The target is an AraC-type arabinose-binding/dimerisation domain-containing protein from Acidobacteriota.

Target sequence: MRSAAQSPFKVTHGAWGGLRPTELGERIQLRHLRGGASQACWLTMGAGSKVSTPGVAAECIVTVIEGRLTCLVLGNELQLLPTHHALIPPHVPFLLRAAGRTSATVLLHCSSTLPEWPELQAE

Starting nanobody, numbered sequentially along the chain: EVQLVESGGGLVQAGESLRLSCAASGSTSKIFSMGWYRQPPGKQREGVAAITSRGYTFYAESVKGRFAISKANAKNTVYLQMNSLRPEDTAVYYCKVLTISDEYWGQGTQVTVSS

Here is the predicted structure of the unmutated complex.
């Protein structure tokens, strides 16, 4: 009986748009890229929509790809534009809002498990 | 909507203690954190201490070891025990709550520490 040798090196690639979206309410789509040691979430947020978390047991990096994002975190109200980022410590709750009249696209990266996203409300 | 009722501010001498409290009412089932922020005279508002619904605490470096934040979950109430007060702790202290959908601020309570 023979078994095929498997390479220990696996590389995956693609476009975010090619990943299957998950709906979060009517105006937010999530696309997940999950590895063994890191995870990322591509958020497409309709104008005025909000997502929030009671905290993640990992550092989180929020990067704005498109649009304007308001981030409420530890009493700060951050206004993030494309290429801007926020590095959020573990266990810190935060709320993200697509600001203004346009949608926002946000990349959320965590070093381990992605946060549970609470049920969302949209304006 | 969340309503915040603050109490405990006042005038004290350096070295004394005060305890602030803030009770949240209304749509409180989805509170993620409660905390205290202060605005010293002529300065920008700054964070003092926060406690999350899961019990994690955060402190400004200037108050570590002197201030302690705590909560009473059954009352949706947060407390700030302020010990060894200094004149530079003089500020308006604001309660803040972050919920699933928004943040809410109290109207502030004055703390004045005389030398």
């Amino acid at each position: 009986m023979r078994s095929a040798a498997q390479s220990p090196f696996k590389v995956t690639h693609g476009a975010w748009g090619g990943l299957r979206p998950t709906e979060l309410g009517e105006r937010i789509q999530l696309r997940h890229l999950r590895g063994g040691a890191s995870q990322a979430c591509w958020l497409t947020m309709g104008a005025g929509s909000k997502v929030s978390t009671p905290g993640v047991a990992a550092e989180c990096i929020v990067t704005v790809i498109e649009g304007r994002l308001t981030c409420l975190v530890l009493g700060n109200e951050l206004q993030l534009l494309p290429t801007h980022h926020a590095l959020i410590p573990p266990h810190v709750p935060f709320l993200l809002r697509a600001a203004g009249r346009t949608s926002a696209t946000v990349l959320l990266h965590c070093s381990s498990t992605l946060p549970e996203w609470p049920e969302l409300q949209a304006e | 909507e969340v309503q915040l009722v603050e109490s405990g501010g006042g005038l004290v001498q350096a070295g004394e203690s005060l305890r602030l409290s803030c009770a949240a009412s209304g749509s409180t089932s989805k509170i993620f954190s409660m905390g205290w922020y202060r605005q010293p005279p002529g300065k920008q508002r700054e964070g003092v201490a926060a406690i999350t619904s899961r019990g994690y605490t955060f402190y400004a470096e200037s108050v570590k070891g002197r201030f302690a934040i705590s909560k009473a979950n059954a009352k949706n109430t947060v407390y700030l025990q302020m010990n060894s007060l200094r004149p530079e702790d003089t500020a308006v202290y604001y309660c803040k709550v972050l919920t699933i959908s928004d943040e809410y601020w109290g109207q502030g309570t004055q703390v004045t520490v005389s030398s």

All structures here are generated by a model, and the effects on binding are predicted from those structures rather than measured.

What happens when the starting nanobody, our template, takes the mutation S101→N in CDR3? Predicted binding is reduced. The binder's S101 hydrogen-bonds through its backbone to target K50, and asparagine keeps that bond. The neighbouring binder residue D102 even gains a salt bridge to target R97, so the contacts do not explain the decline.

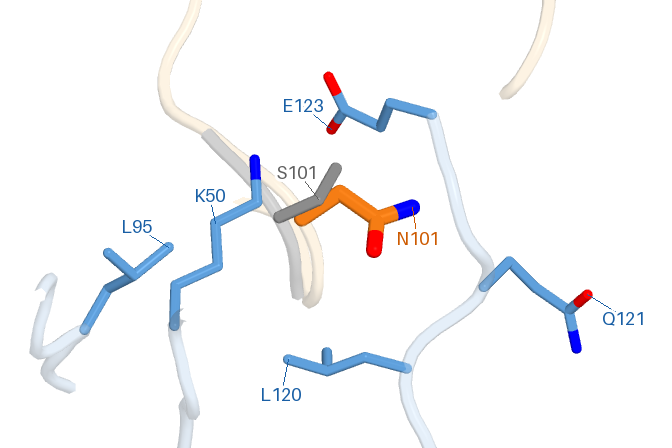
S101→N beside target K50, L95, Q121 and E123, with the old side chain in gray, the new one in orange and target residues in blue. Each close-up shows one of several predicted models, with close polar atoms joined by dashes; the text follows the consensus of the predictions, so the two can differ.

How much does one methyl group matter, as in T52→S? This mutation is predicted to weaken binding greatly. In the template, T52 of CDR2 rests against target P93, whereas the variant cannot be placed on the target with confidence. Serine keeps the hydroxyl of threonine, which suggests that the lost methyl helps to cover the proline ring or to shape the loop.

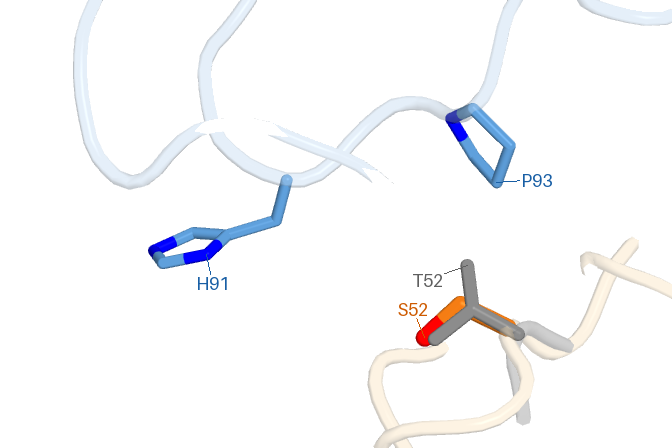
T52→S near target H91 and P93, with the variant laid onto the template's pose.

What about the pair T52→S + I100→T? Predicted binding drops sharply, and no reliable pose emerges. The template's I100, in CDR3, makes a backbone hydrogen bond to target S52, which threonine could in principle make too. Since T52→S causes a large loss by itself, this variant says little about position 100.

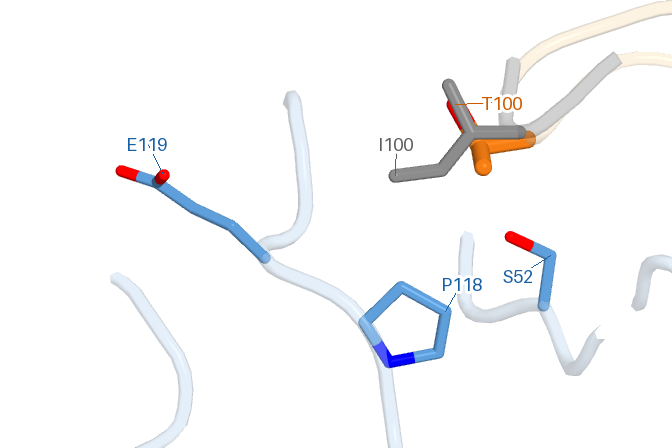
I100→T near target S52, P118 and E119, overlaid on the template's pose.

How does the nanobody respond to F32→K + S101→V? The pair is predicted to diminish binding severely, and the model settles on no clear arrangement. The binder's F32, in CDR1, lies across target S52, T53, P54 and P93. Lysine would bring a charge to this uncharged, proline-rich patch, while valine adds a branch beside the backbone that bonds to target K50. Either could be responsible.

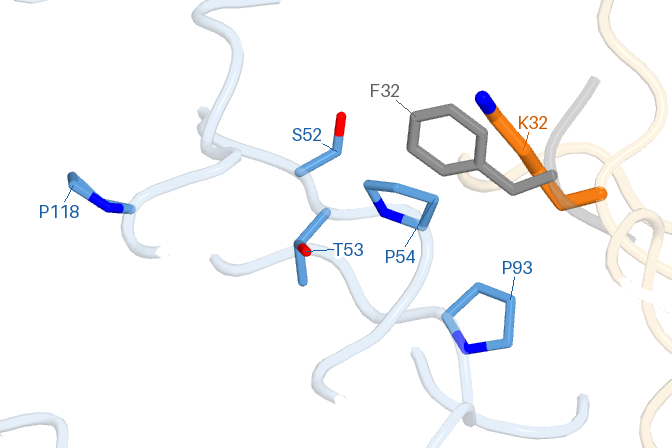
F32→K among target S52, T53, P54 and P93.

Where does S33→G + F58→Y lead? Predicted binding is much reduced, with the complex left uncertain. In the template, S33 of CDR1 only grazes target P93, and F58 of CDR2 leans on target V92. Glycine may loosen the first loop, or the hydroxyl of tyrosine may sit poorly at a nonpolar contact, but the two effects cannot be separated.

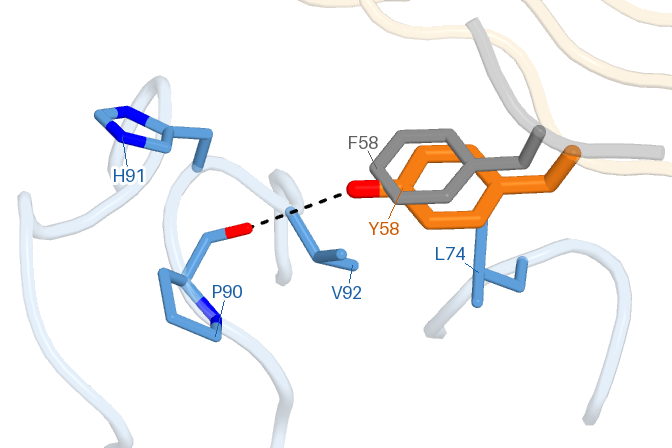
F58→Y beside target P90, H91 and V92.

What does F32→L do on its own? Predicted binding is essentially unchanged. Leucine gives up the phenylalanine's contact with target S52 but still covers T53, P54 and P93. The patch therefore seems to need a nonpolar partner of reasonable size, though not necessarily an aromatic one. With no clear gain, the starting nanobody remains the template.

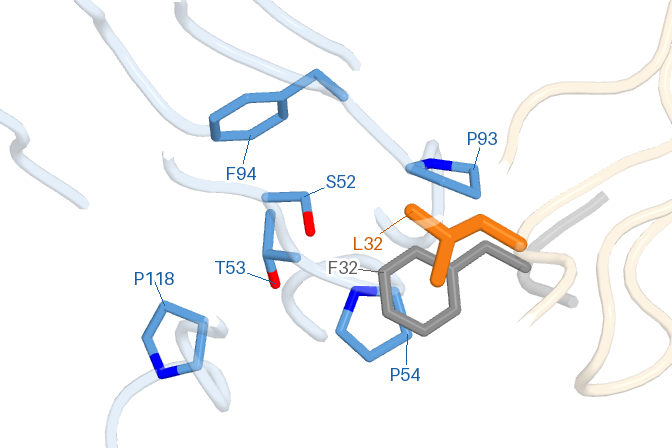
F32→L near target S52, T53, P54 and P93.

Suppose we make Y56→L + L98→V: what follows? The variant is predicted to weaken binding substantially and has no dependable pose. The template's Y56, in CDR2, sits against target H91, and L98 of CDR3 against target P93 and F94. Both replacements are hydrophobic but smaller, so one or both may fall short of the surface that the original side chains reach.

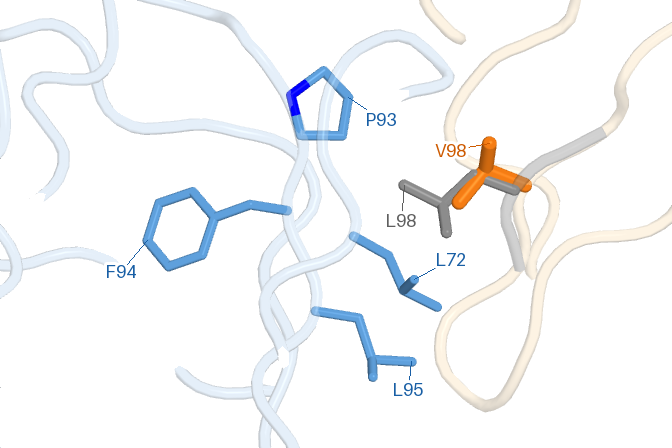
L98→V near target P93, F94 and L95, superimposed on the template's pose.

What is the effect of S33→L + D102→Y? Predicted binding falls steeply, and the model is unsure where the nanobody sits. Both original residues make only glancing contact, binder S33 with target P93 and binder D102 with target K50, L72 and L95. Light contact need not mean spare room, and the bulkier side chains may crowd the interface. Losing a negative charge near target K50 could also contribute.

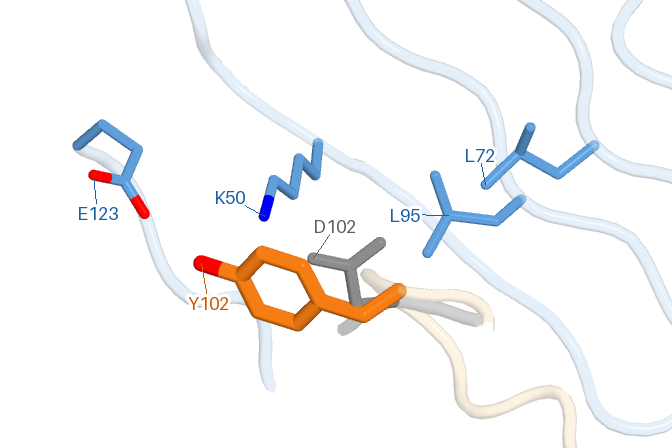
D102→Y near target K50, L72 and L95, shown on the template's pose.

And I100→T alone? This is predicted to diminish binding. The template's backbone hydrogen bond from I100 to target S52 can no longer be confirmed, because the variant's placement is uncertain. Threonine is branched like isoleucine but smaller and more polar. Since the original bond does not use the side chain, the contacts offer no direct explanation.

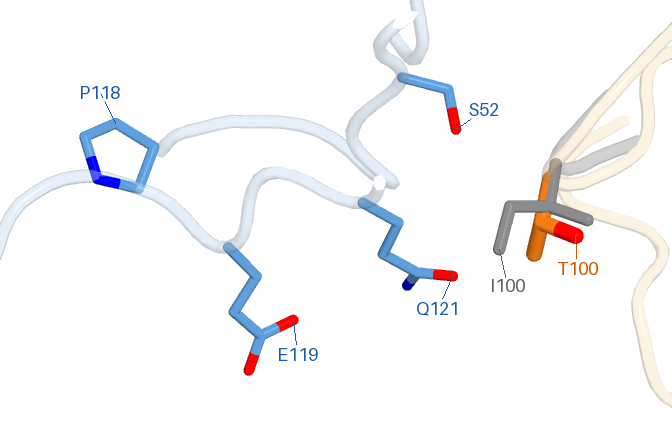
I100→T near target S52, P118, E119 and Q121.

How does F32→D + S101→I fare? Predicted binding is greatly reduced, and no trustworthy complex forms in the model. Aspartate is short and charged, an unlikely substitute for a ring lying on target P54 and P93. Isoleucine also adds bulk where the binder's backbone meets target K50. The result resembles that of F32→K + S101→V, but in both variants the two positions change together.

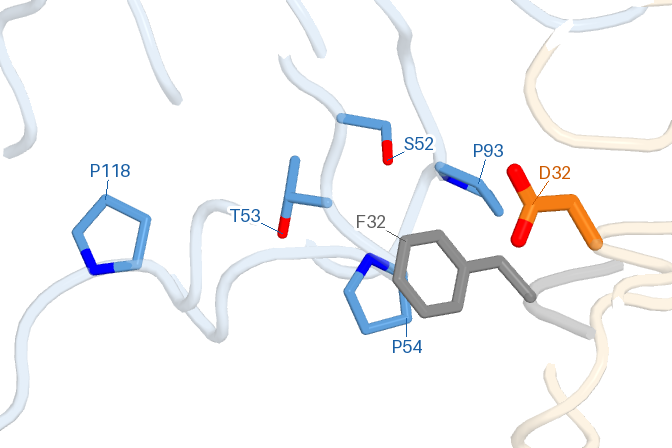
F32→D among target S52, T53, P54 and P93.

What comes of F32→V + Y56→W? Together they are predicted to weaken binding considerably, leaving the pose unresolved. Valine is nonpolar like the tolerated leucine, but it may be too short to span target T53, P54 and P93. Tryptophan, meanwhile, may be too broad for the place tyrosine occupies against target H91. Neither idea is tested separately.

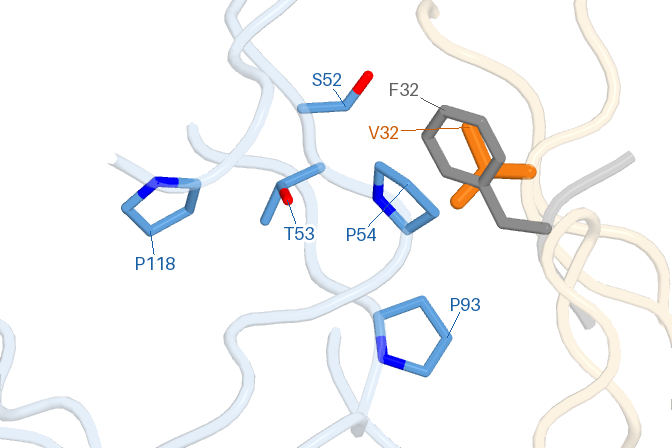
F32→V beside target T53, P54 and P93.

What should we expect from R54→S + D102→E? The outcome is a large fall in predicted binding, without a credible pose. The template's R54, in CDR2, lies along target P54 and hydrogen-bonds to the backbone of G55, and serine probably cannot reach far enough to do both. Glutamate preserves the charge at binder position 102, though its extra length could matter as well.

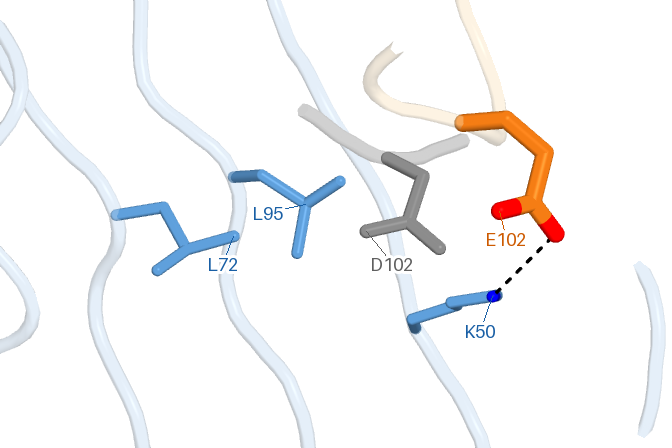
D102→E near target K50, L72 and L95.

What if adjacent CDR3 residues change together, in S101→Y + D102→L? This is predicted to diminish binding strongly, and the nanobody's position becomes doubtful. Two small polar residues give way to larger, more hydrophobic ones beside target K50, L72 and L95. The target's leucines might seem to invite that, but the added bulk may disturb the backbone bond between binder position 101 and target K50.

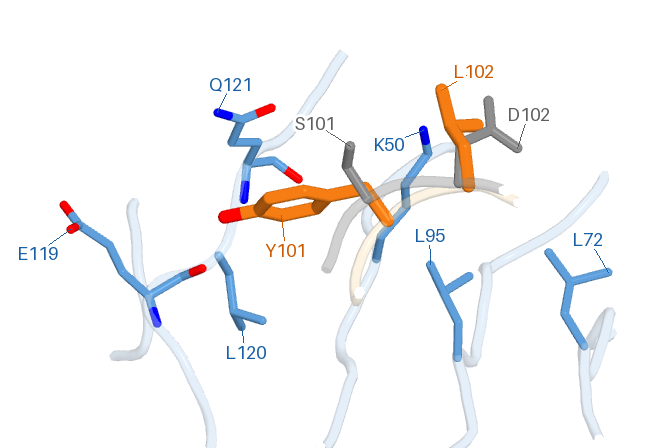
S101→Y + D102→L near target K50, L72, L95 and Q121, laid onto the template's pose.

What does the single mutation L98→A tell us? Predicted binding is far weaker, and the model finds no convincing fit. Alanine removes most of the side chain that meets target P93 and F94, probably leaving a gap in a hydrophobic contact. Here the loss belongs to one position. It also makes the shortening of L98 a plausible contributor to the result of Y56→L + L98→V.

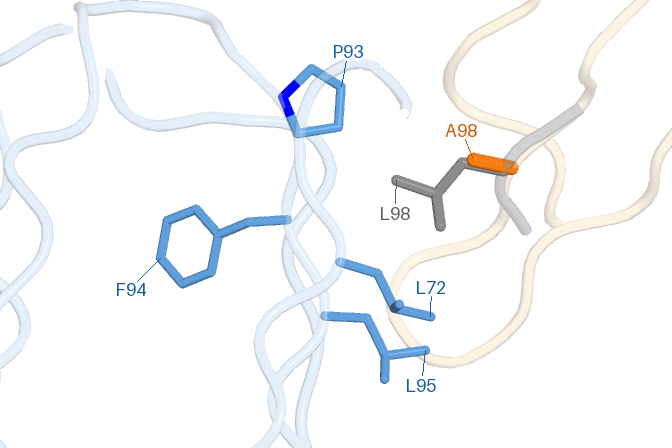
L98→A near target P93, F94 and L95, overlaid on the template's pose.

How does S33→E + I100→T turn out? This pair is predicted to boost binding greatly. The binder's T100 retains the backbone hydrogen bond to target S52 and adds a hydrogen bond to target E123, an interaction that suits threonine's hydroxyl. The binder's E33 merely brushes target L74 and P93, where serine brushed P93.

Recall that I100→T alone reduces predicted binding, so E33 evidently matters in this combination, although its faint contacts do not show why. Without a variant carrying only S33→E, we cannot tell whether glutamate brings the gain itself or the two residues cooperate. Both mutations are carried forward into the new template.

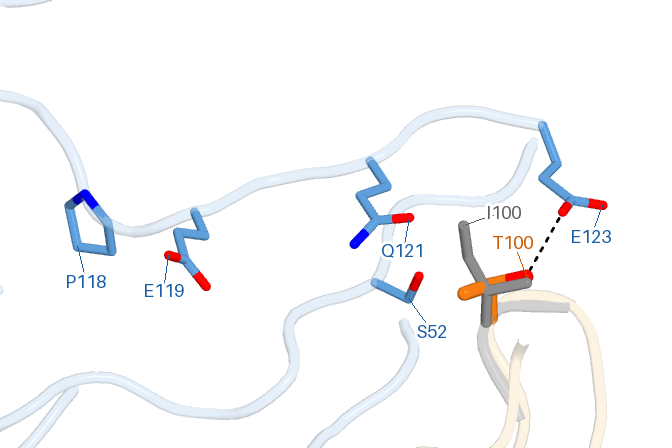
I100→T near target S52, E119, Q121 and E123.

What does F32→L do in this new template? It is predicted to strengthen binding. The binder's F32 now touches target Q121 as well as S52, T53, P54 and P93, and leucine keeps only T53, P54 and P93. In CDR3, S101 comes to rest against target E123, while T100 loses its backbone bond to target S52. The smaller side chain may let that loop settle differently against the end of the target chain, though this is an inference. A mutation that was neutral in the starting nanobody is favorable in this setting, and it is kept.

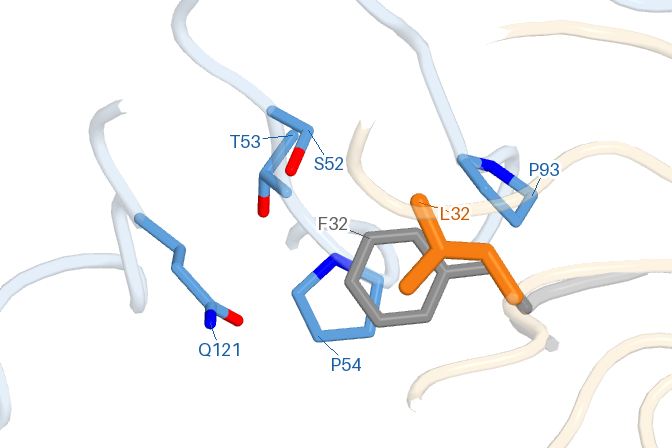
F32→L near target S52, T53, P54, P93 and Q121.

The best design overall therefore carries F32→L + S33→E + I100→T. Its predicted binding is much improved over the start, and its interface is modelled with confidence.

Final sequence: EVQLVESGGGLVQAGESLRLSCAASGSTSKILEMGWYRQPPGKQREGVAAITSRGYTFYAESVKGRFAISKANAKNTVYLQMNSLRPEDTAVYYCKVLTTSDEYWGQGTQVTVSS

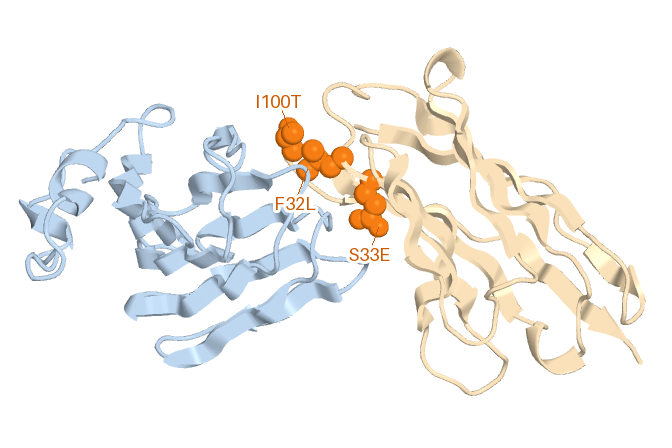
The whole final complex, with the target in pale blue, the binder in pale orange and the side chains that differ from the start as orange spheres.

So what does this target want from a binder? The predictions favor close nonpolar coverage of target P54 and the stretch from H91 to L95. Binder L98 meets P93, F94 and L95, and T52 meets P93. These have the clearest support, since trimming either one alone greatly weakens predicted binding. At position 32, leucine or phenylalanine covers target T53, P54 and P93, with leucine preferred once E33 and T100 are present. The aromatic binder residues Y56 and F58 lie on target H91, with F58 also on V92, though neither is changed in isolation.

Around this core, the predictions favor polar residues with well-placed partners. Binder R54 reaches the backbone of target G55 and, in the final design, forms a salt bridge with E119. Binder T100 touches target Q121 and hydrogen-bonds to E123, but it is favored only alongside E33. The small binder S101 holds a backbone bond to target K50. The framework contributes too, with Y37 bonding to the backbone of target L74 and G75, and W105 resting on G75. Binder E103 contacts target L72 but lies near the like charge of E77, a possible weakness that remains untested.

The predictions argue against shortening binder positions 52 and 98, and against asparagine at 101. More tentatively, because the evidence comes from paired mutations, they disfavor charged or short residues at 32, glycine or leucine at 33, loss of the arginine at 54, and added bulk at 101 and 102.